Side-chain edits in a nanobody designed against a DUF1330 domain-containing protein

The nanobody covered a mostly helical surface of its target, a DUF1330 domain-containing protein, where a segment near the amino terminus lay beside helices from later in the chain. All structures, and all gains or losses in binding, were computed rather than measured.

Target sequence: MSSILPNDEALRALASNPDESIVVMLNLLKFRGEEGAQAYGRYMKNVSKILEARGARVVYSGKATELLVGDETWDAIILVEYPSRKVFLEMINSPEYQKAHVDREQGLERTVLYAMSSMGEGERFSK

Starting nanobody: QVQLVESGGGLVQAGGSLRLSCTASGYVSNILYAAWYRQAPGKERELVAAILSPRFISYADSVKGRFTISRDNTKNTVSLQMDSLKPEDTAVYYCNALIVGADTGKTDWFWGQGTQVTVSS

Predicted complex (target, then binder):
């Protein structure tokens, strides 16, 4: 199944993207049971200081309830806004984040992490 | 100006070891991502190993278990320990890194000029 660590191709693409504007990181989370949810909670408590220091913030969090369409189940979603892709890369490269990340690894059975460019008003999905 | 300089290449017998080193010189604030590529004559350059941090490391399948990438940010150095070398590992090895310039704060990709590794049978 998918890794809870980023793949090399995606990291290189993120680092090479010239877009210096705000990026939102989509996190889909499946916890390792109740103990996993608790570990993830410790991770989030510790990482909140790191996010604040770098101008990032959680802009949405929610627990999944009813799966109305589709066949993949998740426990939660978190959206984290970073001032730029470079700020995100600097954060995950930092010693303090690497220390906090141990609890994330312990907390998650599986995850999706996707970098998102926010759409402007009137912007379309089609070209 | 930031420059990447590779060293540690050379001629070695099959089964031997080499340690490649790549040092970033100039106004370097941080190395955010580093990789080793290799290119044999007539072949495309291929990724060998990459490191974002001690927890985020990847290897090409052909070198897993034999090669180890590491990084020392205090010395601005990225290393590739190559053990159990095979003739198929013969190539020019290139260092590639994403670096934050201390003078500009800008982040950009840099390549070294390469170092030859030759593994004799």

Residues were numbered sequentially along each chain, not by an antibody convention. Each trial edited the incumbent, the best binder so far, and was compared with it.

Trial 1 combined Ala50Asp and Arg55Tyr in the binder's CDR2 loop with Gly101Pro in CDR3. Ala50 had grazed target Asp8, Arg55 had touched target Val102 and formed a salt bridge with Glu105, and Gly101 had lacked a steady partner. The predicted effect was much stronger binding, and all three edits were kept. Asp50 met target Leu11, while Tyr55 lay against target Gln98 and His101 and hydrogen-bonded to the Gln98 backbone. Pro101 made no steady contact. Tyrosine plausibly suited this helix, although no edit was tested alone.

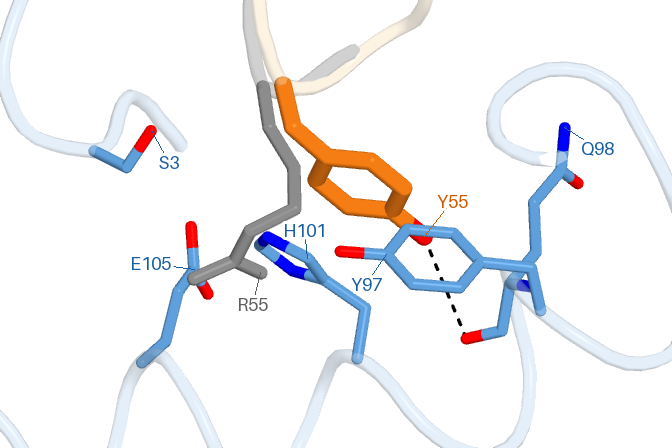
Arg55Tyr near target Gln98, His101 and Glu105, with the old binder overlaid on the new pose, the old side chain gray, the new orange and target residues blue. These views use one predicted model apiece and draw its polar contacts as dashes; the discussion ignores those that don't recur across predictions.

Trial 2 introduced Tyr33Phe, Ser58Val and Tyr59Thr. In CDR1, Tyr33 had rested against target Leu11, Arg12 and Ala15, while the other two had only brushed the target. These edits weakened predicted binding greatly and were discarded. Phe33 retained only Arg12, Val58 met target Asp8, and Thr59 had no steady partner. Binder Asp50 also came near Asp8, so charge repulsion may have compounded the loss of the Tyr33 hydroxyl.

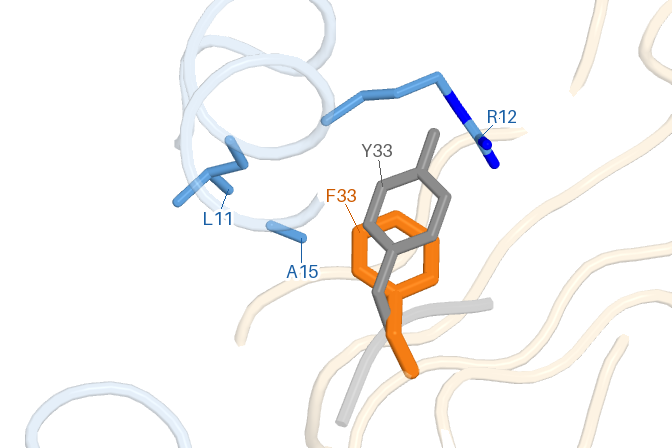
Tyr33Phe beside target Leu11, Arg12 and Ala15.

Trial 3 paired Asp50Val with Trp109Glu. Asp50 had touched target Leu11, and Trp109 in CDR3 had covered target Arg12, Ala15 and Ser16. For this binder, the pair was predicted to hinder binding severely and was dropped. The variant could not be placed reliably on the target. Losing the broad tryptophan ring was one plausible cause.

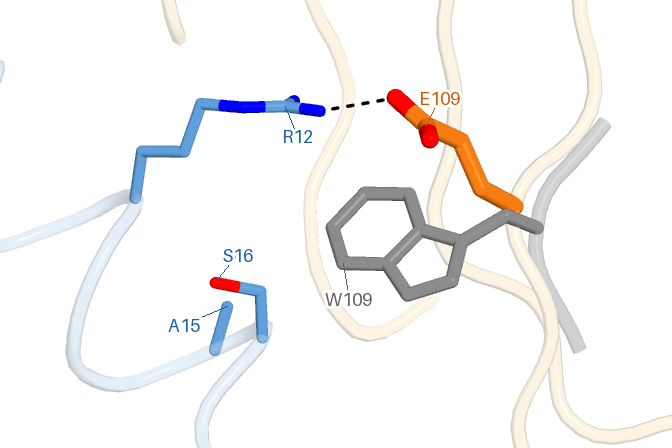
Trp109Glu beside target Arg12, Ala15 and Ser16.

Trial 4 revisited both sites with Asp50Ala and Trp109Phe and added Phe56Tyr. Phe56 had occupied a hydrophobic patch of target Leu11, Phe88, Ile92 and Leu113. The modelled interaction suffered badly, and the incumbent stayed. Tyr56 kept only Ile92 and Leu113, Ala50 scarcely reached Leu11, and Phe109 lost target Arg12. New contacts elsewhere apparently failed to offset thinner packing at all three sites.

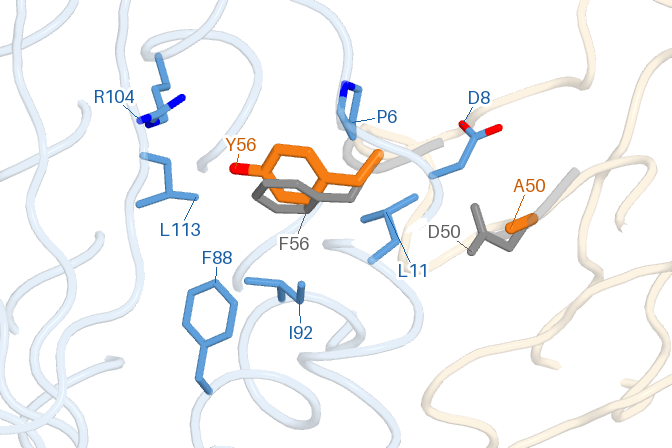
Phe56Tyr and Asp50Ala among target Leu11, Phe88, Ile92 and Leu113.

Trial 5 applied Ile51Tyr and Ile57Glu to CDR2, where both isoleucines had skimmed target Leu11. Predicted binding afterward was sharply reduced, and neither edit was retained. The new side chains found no steady partners, the binder shifted, and its Tyr37 lost a hydrogen bond to target Arg12. One or both edits may have disturbed the shape of the loop.

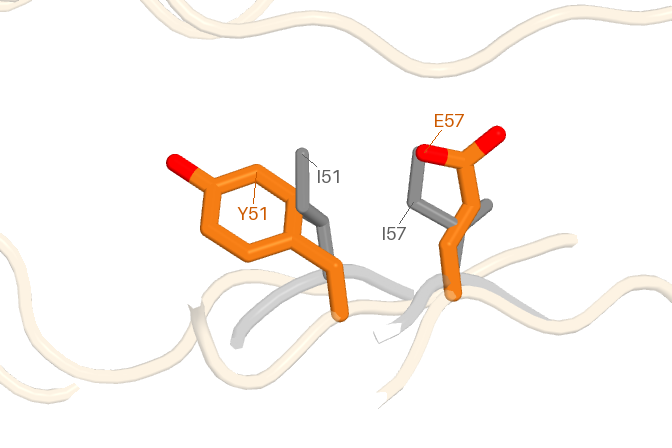
Ile57Glu and Ile51Tyr, with the old binder overlaid on the new pose and no target residue near enough to draw.

Trial 6 combined Tyr55Arg with Trp109Phe, replacing the rings that lay against target Gln98 and Arg12, respectively. The expected effect was much weaker binding, so the incumbent remained. No dependable bound arrangement emerged. This was consistent with a contribution from Tyr55, but the smaller ring at position 109 could also have been responsible.

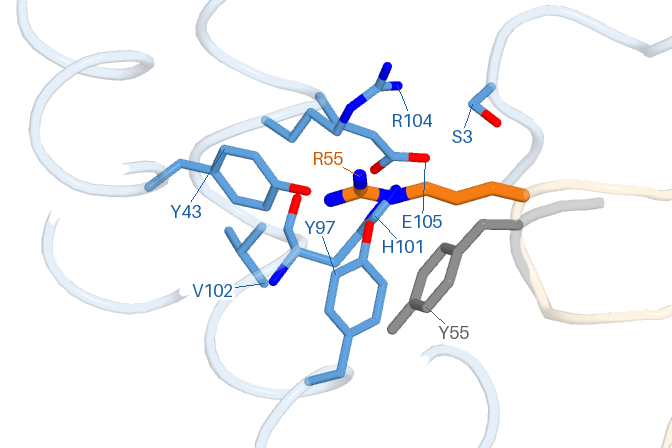
Tyr55Arg overlaid on the earlier pose near target His101, Val102 and Glu105.

Trial 7 tested Ser58Glu, Tyr59Phe and Asn96Leu. The first two sites had been peripheral, whereas Asn96 had hydrogen-bonded to target Arg12. The edits weakened computed binding greatly and were rejected. The binder's placement was uncertain. A leucine side chain cannot form that hydrogen bond, and Glu58 may have been repelled by target Asp8 and Glu9.

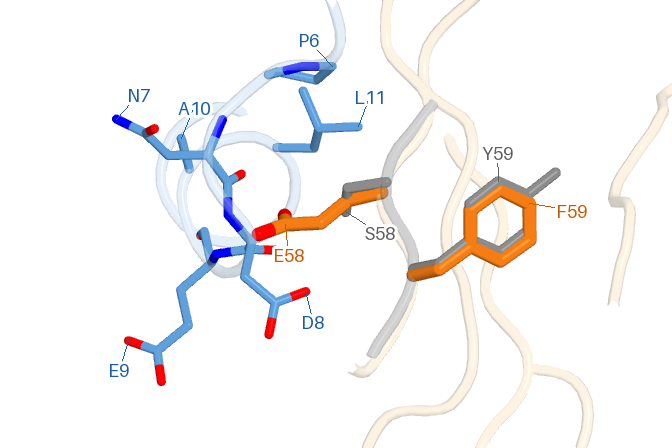
Ser58Glu and Tyr59Phe overlaid on the earlier pose beside target Pro6 through Leu11.

Trial 8 paired Leu52Arg with Trp109Asp. Leu52 had nestled among target Leu11, Leu89 and Ile92, and Trp109 had spanned target Arg12, Ala15 and Ser16. The pair hindered modelled binding severely and was set aside. No reliable complex was obtained, plausibly because charged groups had replaced two large nonpolar surfaces and would be costly to shield from water.

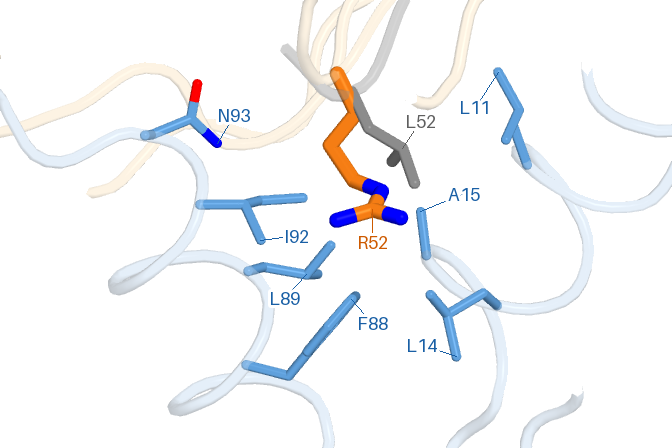
Leu52Arg overlaid on the earlier pose among target Leu11, Leu89 and Ile92.

Trial 9 introduced Leu32Arg and Thr107Phe. Leu32 had leaned on target Leu89 and Glu90, and Thr107 had hydrogen-bonded to target Lys86. The predicted interaction suffered heavily, leaving the incumbent in place. New contacts could not be assigned, but phenylalanine had no hydroxyl to offer Lys86, and arginine may have fitted poorly beside Leu89.

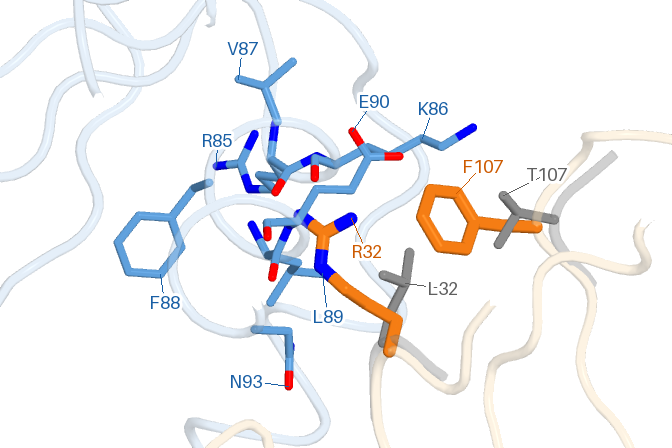
Leu32Arg and Thr107Phe overlaid on the earlier pose near target Lys86, Leu89 and Glu90.

Trial 10 combined Phe56Met with Ile57Thr. Phe56 had contacted target Leu11, Phe88, Ile92 and Leu113, while Ile57 had grazed target Pro6 and Leu11. Predicted binding afterward was improved, and the variant became the incumbent. Met56 touched only Leu11 and Leu113, and Thr57 remained marginal, so the contacts did not explain the gain.

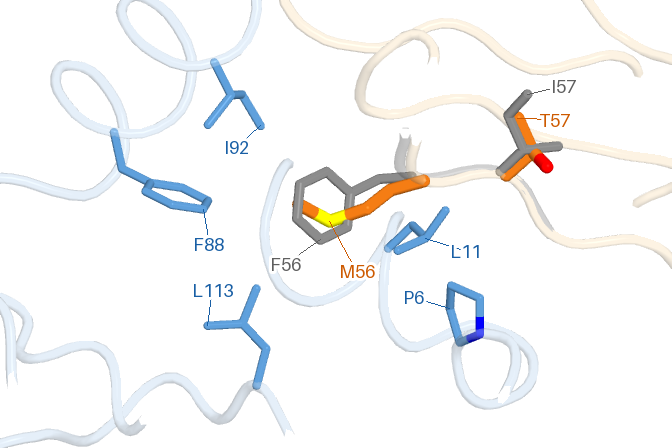
Phe56Met and Ile57Thr near target Pro6, Leu11, Phe88, Ile92 and Leu113.

Trial 11 tested Tyr33Arg, Pro54Phe and Tyr59Phe. On the target, Tyr33 had covered Leu11, Arg12 and Ala15, Pro54 had touched Gln98, and Tyr59 had brushed Asp8. The computed effect was far weaker binding, and the edits were dropped. The bound geometry was unresolved. Arg33 may have repelled target Arg12, and removing proline may have loosened CDR2.

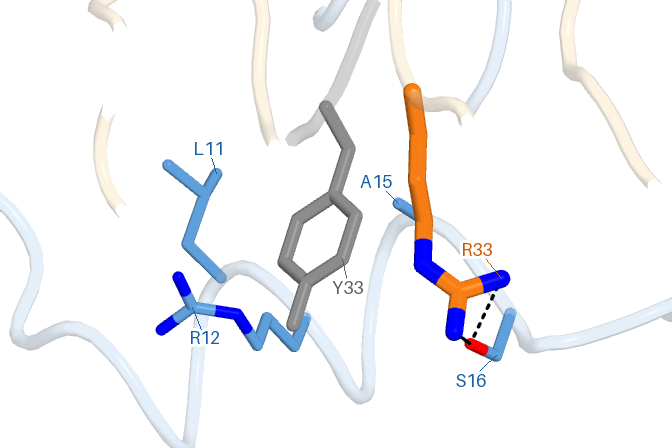
Tyr33Arg beside target Leu11, Arg12, Ala15 and Ser16.

Trial 12 paired Leu32Arg with Tyr55Arg. Leu32 had adjoined target Leu89 and Glu90, and Tyr55 had engaged target Gln98, His101 and Glu105. The two arginines weakened predicted binding greatly and were not kept. No trustworthy placement was found. Nearby target glutamates were apparently not enough to compensate for the lost leucine and tyrosine.

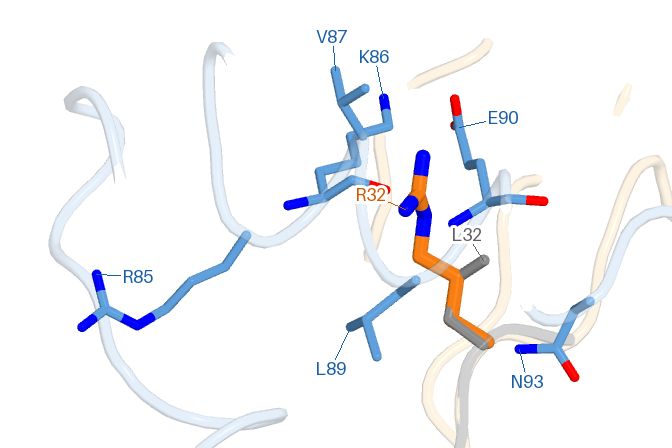
Leu32Arg overlaid on the earlier pose near target Lys86, Leu89 and Glu90.

Trial 13 introduced Met56Val and Leu98Val. Met56 had reached target Leu11 and Leu113, and Leu98 in CDR3 had touched target Ala15. For this binder, the edits were expected to hinder binding severely and were discarded. Val56 kept only Leu11, Val98 had no steady contact, and binder Tyr55 lost its hydrogen bond. Valine was probably too short at one or both sites.

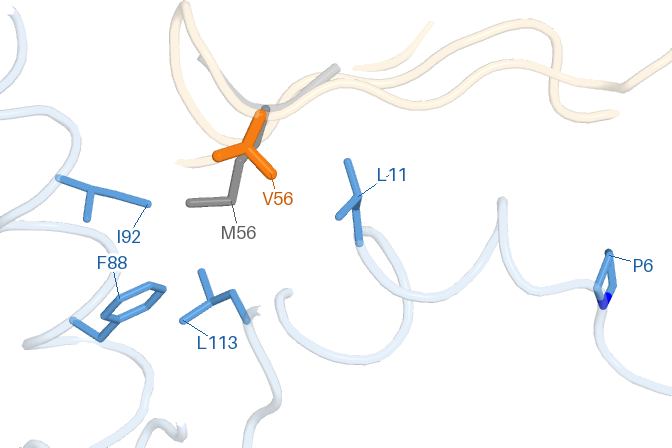
Met56Val near target Leu11, Phe88, Ile92 and Leu113.

Trial 14 combined Leu32Ile, Leu52Val and Ser58Gly. Both leucines had pressed against target Leu89, while Ser58 had sat at the rim of the interface. The computed interaction suffered greatly, and the incumbent stood. The variant had no well-defined position on the target. Branching closer to the backbone may have spoiled the packing despite preserving hydrophobicity, or glycine may have added too much flexibility.

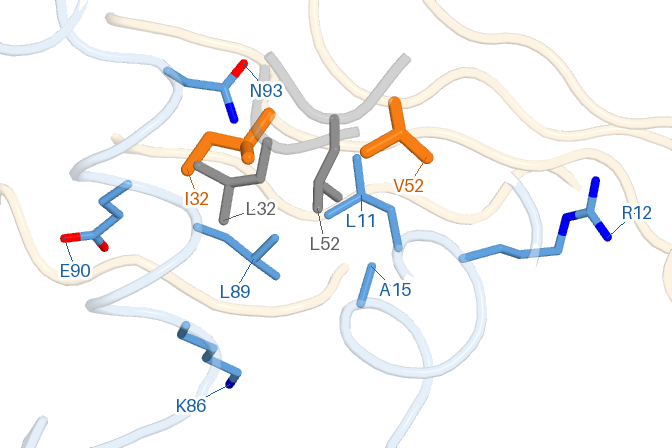
Leu52Val and Leu32Ile near target Leu11, Leu89, Glu90 and Asn93.

Trial 15 tested Asn30Arg and Trp109His. Asn30 had skimmed target Glu90 and Asn93, and Trp109 had covered target Arg12, Ala15 and Ser16. Modelled binding afterward was reduced, and the pair was rejected. Arg30 stayed peripheral. His109 touched Ala15 and hydrogen-bonded to its backbone but lost the other two partners, and binder Asn96 lost its bond to Arg12. The smaller ring seemed to support that arginine less well.

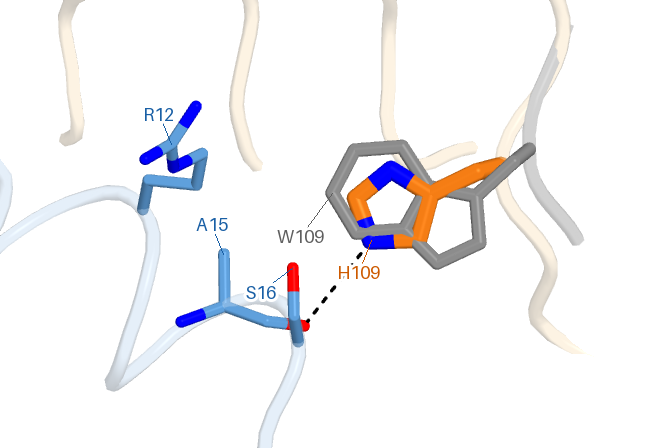
Trp109His beside target Arg12, Ala15 and Ser16.

Trial 16 paired Tyr59His with Thr107Glu. Tyr59 had grazed target Asp8, and Thr107 had hydrogen-bonded to target Lys86. The predicted effect was stronger binding, and both edits were kept. His59 made no steady contact, whereas Glu107 formed a salt bridge with Lys86 despite lying near target Glu20. Binder Gly105 and Asn73 gained hydrogen bonds to target Lys86 and Asn93, respectively. The charge pair was a plausible source of the gain, although it was not isolated.

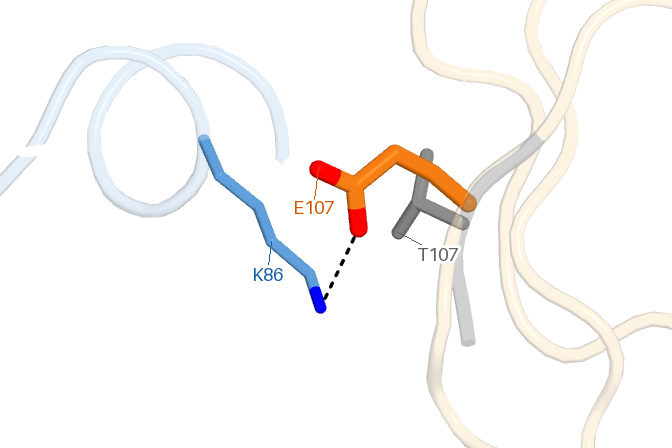
Thr107Glu beside target Lys86.

The best design came from trial 16 and carried Ala50Asp, Arg55Tyr, Phe56Met, Ile57Thr, Tyr59His, Gly101Pro and Thr107Glu. Its interface was modelled with confidence, and its predicted binding far exceeded that of the starting nanobody.

Final sequence: QVQLVESGGGLVQAGGSLRLSCTASGYVSNILYAAWYRQAPGKERELVADILSPYMTSHADSVKGRFTISRDNTKNTVSLQMDSLKPEDTAVYYCNALIVPADTGKEDWFWGQGTQVTVSS

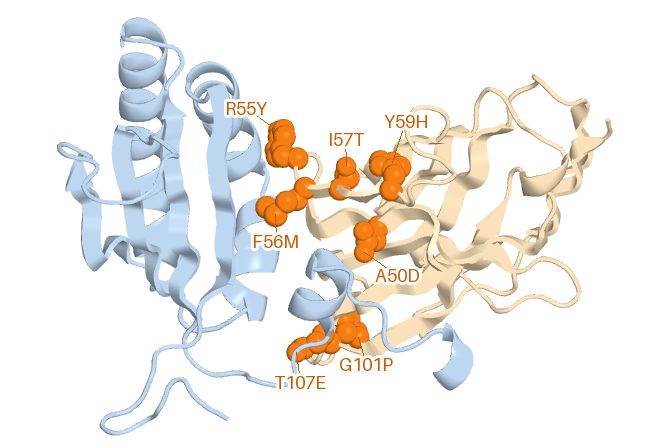
The final complex, with the target pale blue, the binder pale orange and side chains that differ from the start as orange spheres.

Overall, the predictions favored a binder that covered the target's hydrophobic Leu11, Leu89 and Leu113 using leucines at positions 32 and 52 and a long nonpolar side chain, methionine, at 56. They favored the large rings of binder Tyr33 and Trp109 against target Arg12 and Ala15, with binder Tyr37 and Asn96 hydrogen-bonding to that arginine. At the edges, the preferred design placed tyrosine at 55 against target Gln98 and His101, and an acidic side chain at 107 facing target Lys86. Because the edits came in groups, each preference remained an inference. With that limit, the predictions argued against arginine at binder positions 32, 33, 52 and 55, valine at 52, 56 and 98, and smaller or acidic replacements for Trp109.